Nanobody variants against archaeal elongation factor 1-beta

The target was elongation factor 1-beta from Archaea, with this sequence: MELNLAVNMRIMPEGVETDLNEIKEKLNGIVEKYGKVNSADAKPIAFGLKALEVVVLLNDKKGGTDEIQAEISKIFGVGEVDVTGMTLI

The starting nanobody, numbered sequentially along its chain, was: QLQLVESGGGLVQAGGSLRLSCTASGSPSNMGWFRQGPGKEREFVAVILIPLGRIYYVDSVKGRFTISRDNAKNTLYLQMNSLKSEDTAVYYCAASSEEDGDTPDYWGKGTRVTVSS

Modelled complex:
């Protein structure tokens, strides 16, 4: 099935001591059920805090955005998962 | 440029409360509080992320401290409840000139908080 939808997500940590690398390592296992992780980068947001900026590739007819968001939110150390954009490619 | 002026520090008994204020001379991107206890390095306490509005605290103050902001007055507050001797520190207001800056660019002179046991 074609991966024709780019979904941008921002994963906000629960706290300042959260290890974003541990979260990043769990993304593929969740996303591979629906598509592919295109990129996942830690980006500074303020005062030593960082968030993960993730791009996921999905099929727009099969979806999976809500399921991925819910599963990522269950990872230890995740505070909030925001879908920040969607683009057909 | 940007000036940060803290107030509200003082001596308080353990279990007591204090409210710190920080008035900014401009509109910084992010504002927060740091503190430096005796013989310790300066540590993060709390931040409000602007424009997101999301708030973070260091774990040791969660549930006891509340950060808030009055946008009309360019004033940041830190309500400190259930104070412990470990909270004794000089508290610094901090601000970033860049939205995604790692280290604050502007610092106040600090306000001293002493919690007696």
């Amino acid at each position: 099935m074609e991966l024709n939808l780019a979904v941008n997500m921002r994963i906000m940590p629960e706290g300042v001591e959260t290890d974003l690398n541990e979260i990043k390592e769990k993304l593929n296992g969740i996303v591979e059920k629906y598509g592919k992780v295109n990129s996942a980068d830690a980006k500074p947001i303020a005062f030593g805090l960082k968030a993960l900026e993730v791009v996921v590739l999905l099929n727009d007819k099969k979806g999976g955005t809500d399921e991925i968001q819910a599963e990522i939110s269950k990872i230890f150390g995740v505070g909030e998962v925001d879908v920040t954009g969607m683009t057909l490619i | 440029q940007l000036q940060l002026v803290e107030s509200g520090g003082g001596l308080v008994q353990a279990g007591g409360s204090l409210r710190l204020s920080c008035t900014a001379s401009g509109s910084p991107s992010n504002m927060g509080w740091f503190r430096q206890g005796p013989g310790k390095e300066r540590e993060f306490v709390a931040v409000i992320l602007i424009p997101l509005g999301r708030i973070y605290y260091v774990d040791s103050v969660k549930g006891r401290f509340t950060i808030s902001r009055d946008n009309a007055k360019n004033t940041l507050y830190l309500q400190m409840n259930s104070l412990k001797s470990e909270d004794t520190a000089v508290y610094y207001c901090a601000a970033s000139s860049e939205e995604d800056g790692d280290t604050p660019d502007y610092w106040g002179k600090g306000t001293r908080v002493t919690v007696s046991s």

All structures and binding outcomes described here came from computation, and none was measured.

The first design carried L52→F, at a binder leucine that only grazed the target's R10. The predicted effect was neutral, and the starting nanobody remained the parent sequence. F52 made no lasting contact with the target, although binder D102 gained a hydrogen bond to the backbone of target G48. Position 52 probably lay too near the rim of the interface for a larger hydrophobic side chain to matter.

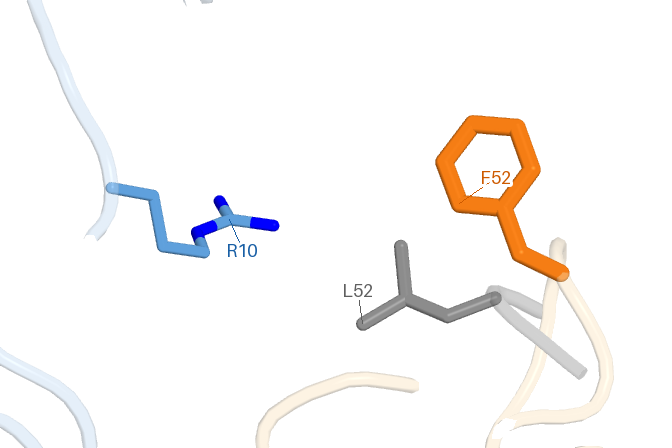
L52→F near target R10, with the old side chain in gray, the new one in orange and the target in blue. Only one of the repeated predictions is pictured each time, with dashes for its possible hydrogen bonds; the description keeps to bonds found in a majority of the models.

V47→T and E99→I were made together. Binder V47 rested against the target's F47, a loop residue, while binder E99 had only marginal contact with target I45. This design was predicted to bind about as tightly as the parent sequence, and neither substitution was kept. T47 still met the target's F47 ring and I99 stayed at the fringe of I45. Threonine has nearly the shape of valine, which may explain why it could stand in.

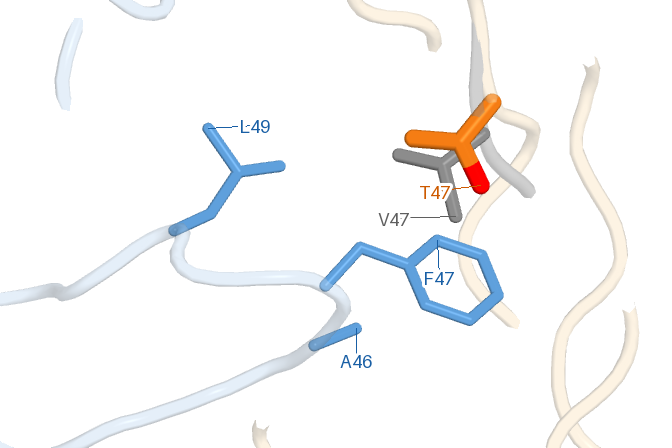
Binder V47→T beside target A46, F47 and L49.

The next design paired N30→G with P104→Y. Binder N30 lay against target A46 and F47, and binder P104 also leaned on F47. The predicted effect was negative. The nanobody could not be placed reliably on the target, so the new contacts were unknown. Glycine removes a side chain from beside the F47 ring and tyrosine adds a bulky one, so either might have spoiled the fit around it.

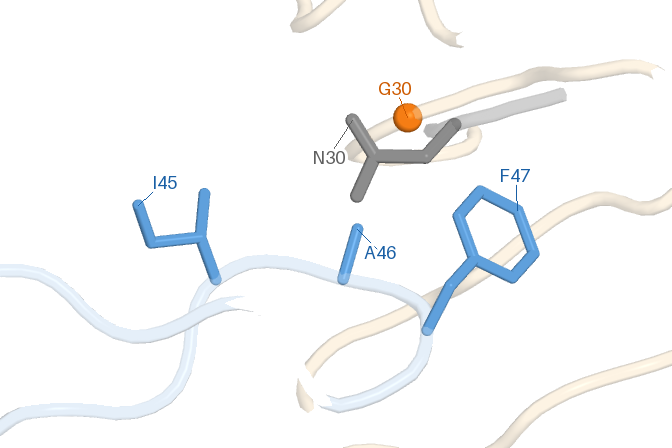
N30→G with target I45, A46 and F47.

R54→K was combined with A94→Y. Binder R54 packed against target M12 and E80 and formed a salt bridge with the latter, whereas binder A94 just reached target F47. The design was predicted to bind more weakly, and no dependable model of the complex emerged. Lysine keeps the positive charge but lacks arginine's flat hydrogen-bonding head, and tyrosine needs far more room than alanine. Either difference could have been responsible.

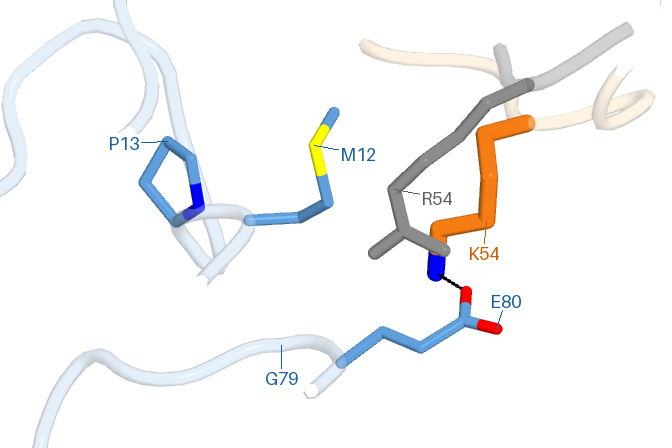
R54→K with target M12, P13, G79 and E80.

G101→T changed a glycine in the binder's CDR3 loop whose backbone was hydrogen bonded to that of target F47. The predicted effect was positive, and this design became the parent sequence. T101 bonded instead to the backbone of target A46, and its neighbor D100 gained a backbone hydrogen bond with target I45 and a salt bridge with target R10. Farther away, binder R54 lost its packing against target M12 and gained a hydrogen bond to the backbone of target P13. Threonine is branched at the beta carbon and favors an extended chain, so it probably helped the loop lie along the target strand carrying I45 and A46.

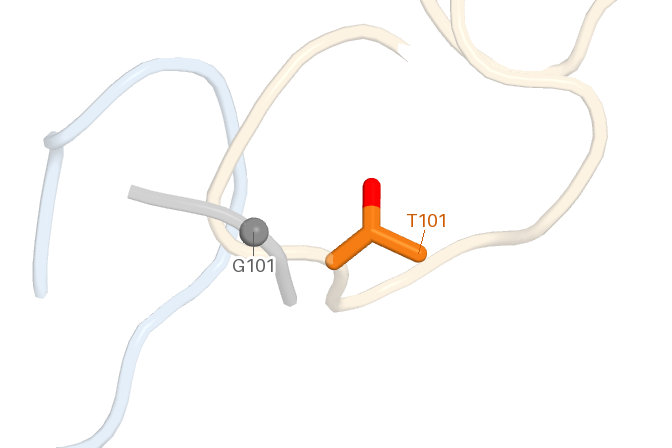
G101→T, with no target residue near enough to be drawn.

S96→M and T101→Y came next. Binder S96 only brushed target F47, and T101 held the backbone bond to target A46. The pair was predicted to bind more weakly than the parent sequence. M96 packed against F47, but binder A94 ceased to, and Y101 was left in faint contact with A46 and F47. Binder D100 also lost its bonds to target R10 and I45. The loop seemed to have slipped off the target strand, though the effects of the two substitutions could not be separated.

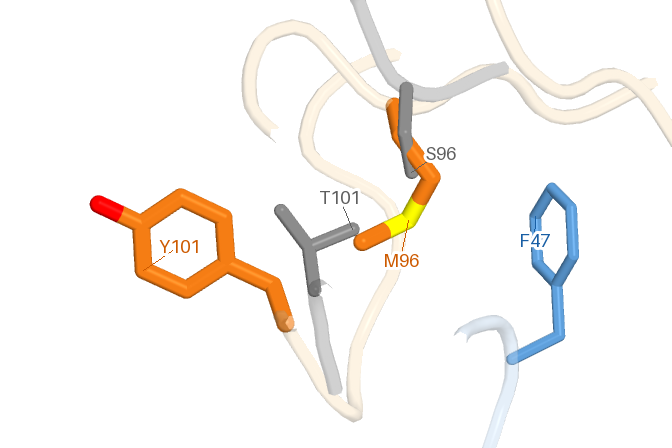
T101→Y and S96→M near target F47.

Another design joined S96→W to D102→A. While S96 sat at the edge of target F47, binder D102 packed against target P44 and made backbone hydrogen bonds with F47 and G48. The predicted effect was strongly negative, and the modelling gave no trustworthy bound arrangement. Tryptophan may have been too large for the space beside F47, or the aspartate may have been needed to shape the loop.

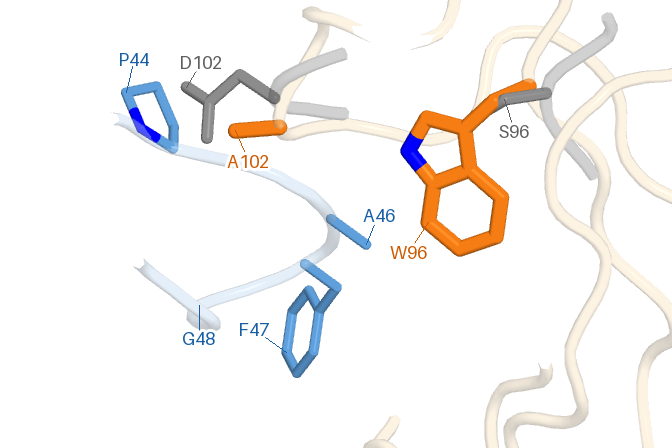
D102→A and S96→W with target P44, A46, F47 and G48.

S97→I and T103→E altered two CDR3 residues, neither of which touched the target consistently. The design was predicted to bind more tightly, and both substitutions entered the parent sequence. I97 and E103 had no regular partner on the target either, so the contacts did not explain the gain. An indirect effect on the shape of the loop was possible.

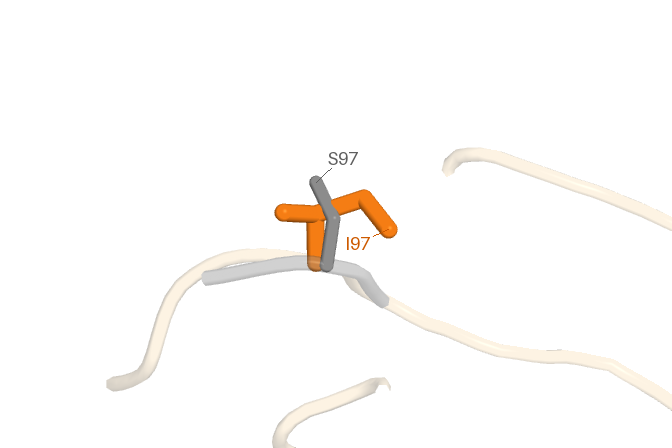
S97→I, with no target residue within drawing range.

N30→D was tried with A95→S. Binder N30 sat against target A46 and F47, and binder A95 made only slight contact with F47. The result was predicted to bind much more weakly. D30 kept the F47 contact but lost A46, and S95 remained peripheral. Binder A94 no longer packed against F47, although binder T101 gained a backbone bond to it. A charged carboxylate is costly to strip of water beside a nonpolar ring, which made D30 a plausible cause, but the serine could also have contributed.

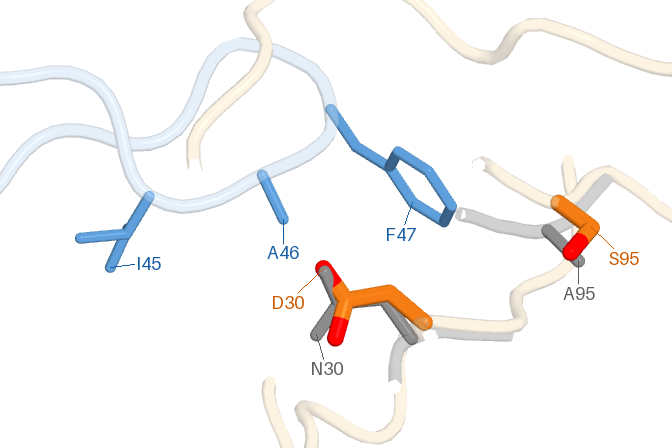
N30→D and A95→S with target I45, A46 and F47.

D102→F, made alone, replaced the binder aspartate that lay against target P44 and bonded through its backbone to target F47 and G48. Its predicted effect was strongly negative. F102 kept those contacts and added packing against target G48 and K50. Just along the binder's loop, however, D100 lost its bonds to target R10 and I45, and T101 lost its bond to target A46. Fitting the ring in probably pulled the loop away from the target strand, at a cost the extra packing did not repay.

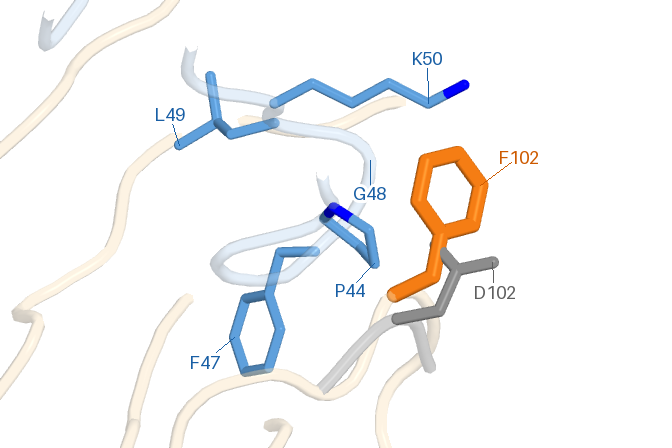
D102→F with target P44, F47, G48, L49 and K50.

L49→V shortened a binder leucine that lightly touched target M12, I45 and A46. This design was predicted to bind more weakly. V49 packed against A46 alone, binder N30 gained a hydrogen bond to the backbone of I45, and binder F44 lost its packing against target F47. The shorter, beta-branched side chain was probably less able to span this hydrophobic patch.

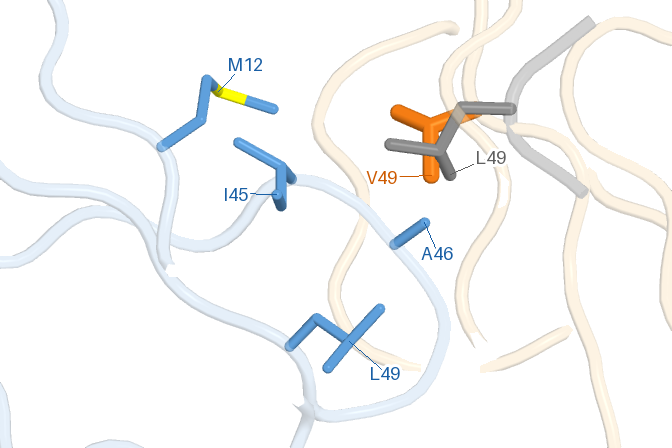
Binder L49→V with the target's M12, I45, A46 and L49.

Y56→A and D100→E were introduced together. Binder Y56 hydrogen bonded to the backbone of target P13 and lay across target P13, E14, G15, V16 and L49. Binder D100 had its salt bridge to target R10 and its backbone bond to target I45. The predicted effect was negative and large. A56 reached only the target's L49, and binder R54 lost its own bond to P13. E100 preserved the aspartate's interactions but came close to the like charge of target E53. New salt bridges from binder R54 and K62 to target D82 and E14, respectively, did not compensate, nor did packing of binder L49 against I45. Loss of the tyrosine's broad contact was the likelier cause, although it was not tested alone.

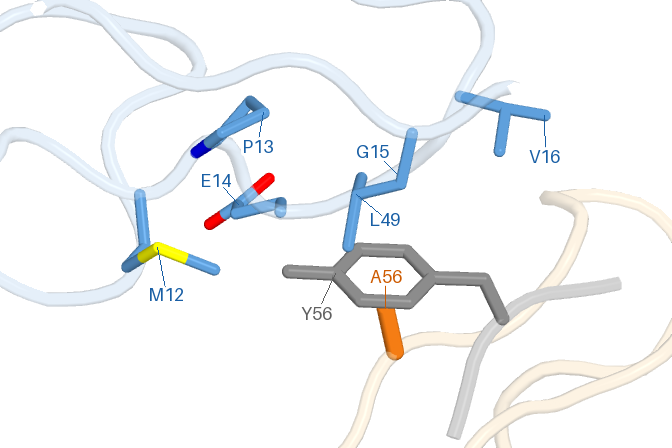
Y56→A with target M12, P13, E14, G15, V16 and L49.

L49→M was paired with D100→F. Binder L49 skimmed target M12, I45 and A46, and D100 was bonded to target R10 and I45. The design was predicted to bind more tightly and became the parent sequence. M49 settled against I45 and A46. F100 gave up the salt bridge but packed against R10 and I45 and kept the backbone bond. A long, flexible methionine and an aromatic ring probably covered the nonpolar surface around I45 better, though neither could be credited separately.

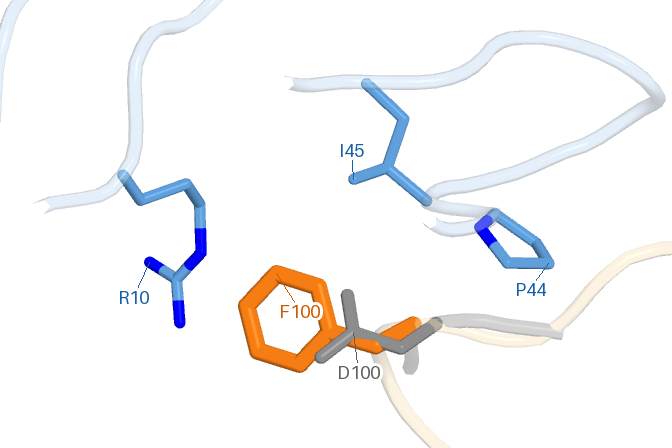
D100→F with target R10, P44 and I45.

The following design carried M49→L and R54→F. Binder M49 rested on target I45 and A46, while binder R54 touched target M12, hydrogen bonded to the backbone of target P13 and paired with the charge of target E80. It was predicted to bind far more weakly. The restored leucine again made only glancing contacts, and F54 lay against M12 and E80 without the hydrogen bond or salt bridge. Leaving E80 beside an uncharged ring probably hurt, and the looser packing at binder position 49 may have added to the loss.

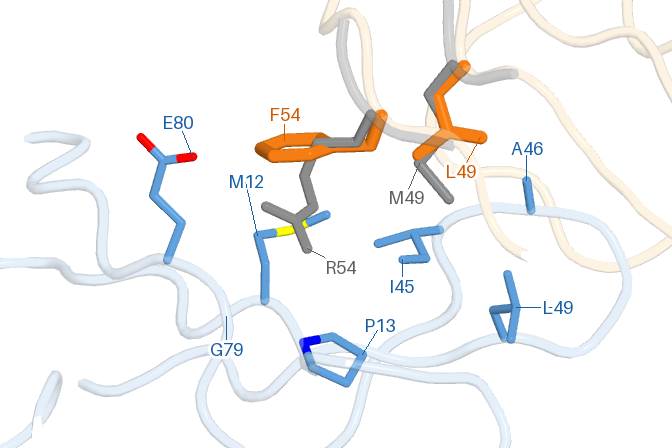
R54→F and M49→L with target M12, P13, I45, A46, L49, G79 and E80.

Y56→I came with A95→F. Binder Y56 was bonded to the backbone of target P13 and covered target P13, G15, V16 and L49, whereas binder A95 hardly met target F47. The predicted effect was strongly negative. I56 contacted only G15 and L49, and F95 engaged F47 no better than alanine had. Binder R54 lost its bond to P13 and binder D102 its contact with target P44, while binder F44 picked up the target's L49. Like alanine, isoleucine lacks the ring and hydroxyl that appeared to suit position 56, although the added bulk at 95 might have mattered too.

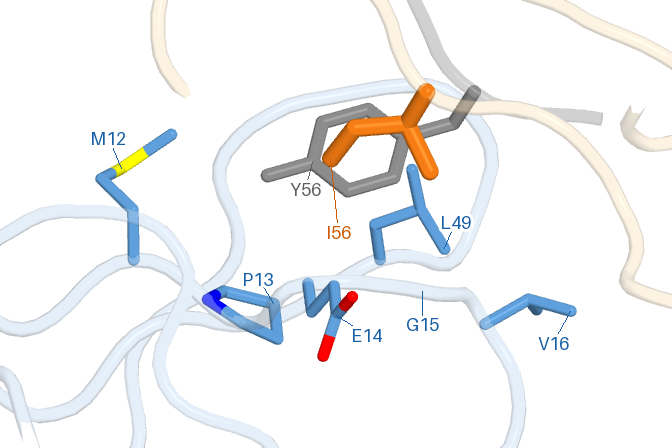
Y56→I with target M12, P13, E14, G15, V16 and L49.

S96→G and D102→P changed the binder serine at the margin of target F47 and the aspartate that contacted target P44, F47 and G48. This design was predicted to bind much more weakly. G96 stayed marginal and P102 kept the aspartate's contacts, but the backbone pairing shifted. Binder T101 bonded to target I45 and F47 instead of A46, binder F100 lost its bond to I45, and binder R54 lost its bond to target P13. A rigid proline, a flexible glycine or both probably moved the loop out of register.

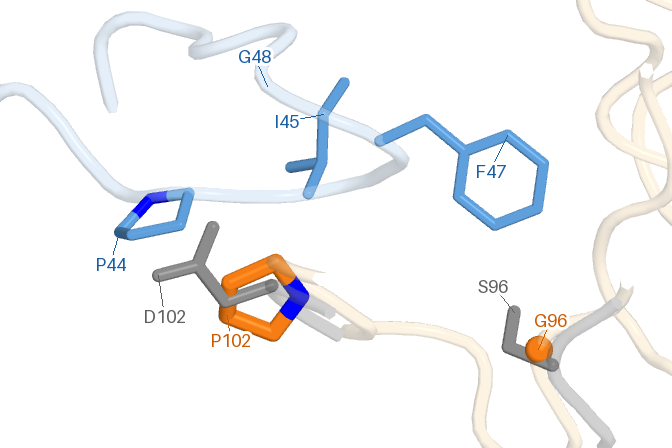
D102→P and S96→G with target P44, I45, F47 and G48.

A94→E was a single substitution at a binder alanine that packed against target F47. The predicted effect was strongly negative. E94 still lay against the ring, so a lost contact did not account for the result. More likely, a longer and charged side chain was poorly tolerated in the hydrophobic pocket around F47.

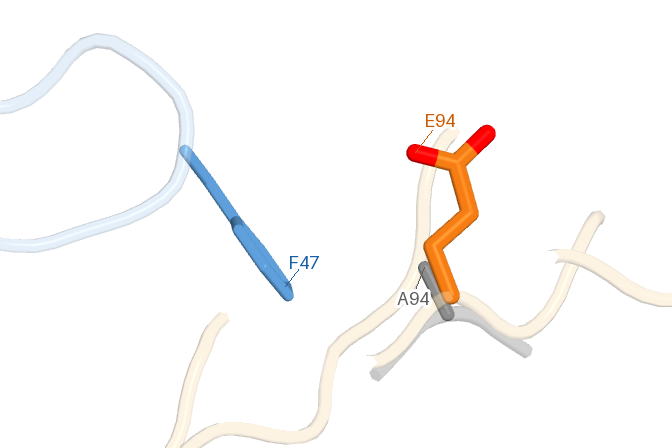
A94→E beside target F47.

P28→V was made with M31→H. Binder P28 had no consistent contact with the target, and binder M31 only grazed target F47. The design was predicted to bind more weakly, and the parent sequence stood. V28 and H31 were just as remote from the target, so the contacts offered no explanation. The substitutions may have disturbed the nanobody's own structure around N30.

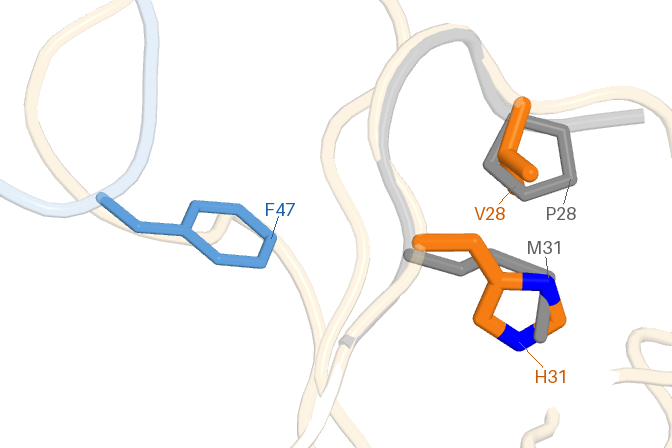
M31→H and P28→V near target F47.

The best design overall carried L49→M, S97→I, D100→F, G101→T and T103→E. It was predicted to bind far more tightly than the starting nanobody, and its interface was modelled with confidence. Its sequence was: QLQLVESGGGLVQAGGSLRLSCTASGSPSNMGWFRQGPGKEREFVAVIMIPLGRIYYVDSVKGRFTISRDNAKNTLYLQMNSLKSEDTAVYYCAASIEEFTDEPDYWGKGTRVTVSS

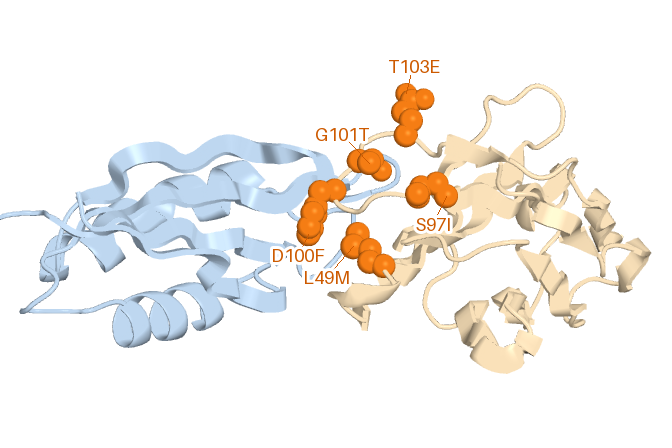
The whole final complex, with the target in pale blue, the binder in pale orange and the side chains that differ from the start as orange spheres.

The predictions favored a binder that enclosed the target's F47 in an uncharged pocket, formed here by binder N30, F34, F44, V47, A94 and P104. They also favored a CDR3 whose backbone paired with the target from I45 to G48, with phenylalanine at binder position 100, threonine at 101 and aspartate at 102. A methionine at binder position 49, long enough to reach target I45 and A46, completed that hydrophobic surface. Around target P13, the preferred binder residues were tyrosine at 56, offering both a ring and a hydrogen bond, and arginine at 54, offering a charge to pair with target E80.

The predictions weighed against a negative charge in the F47 pocket, most clearly at binder position 94, and against valine at 49 or replacement of D102. Designs that replaced binder R54, Y56 or S96 also fared worse, although each carried a second substitution. Added side-chain packing was not favored when it cost the backbone hydrogen bonds to target I45 and A46.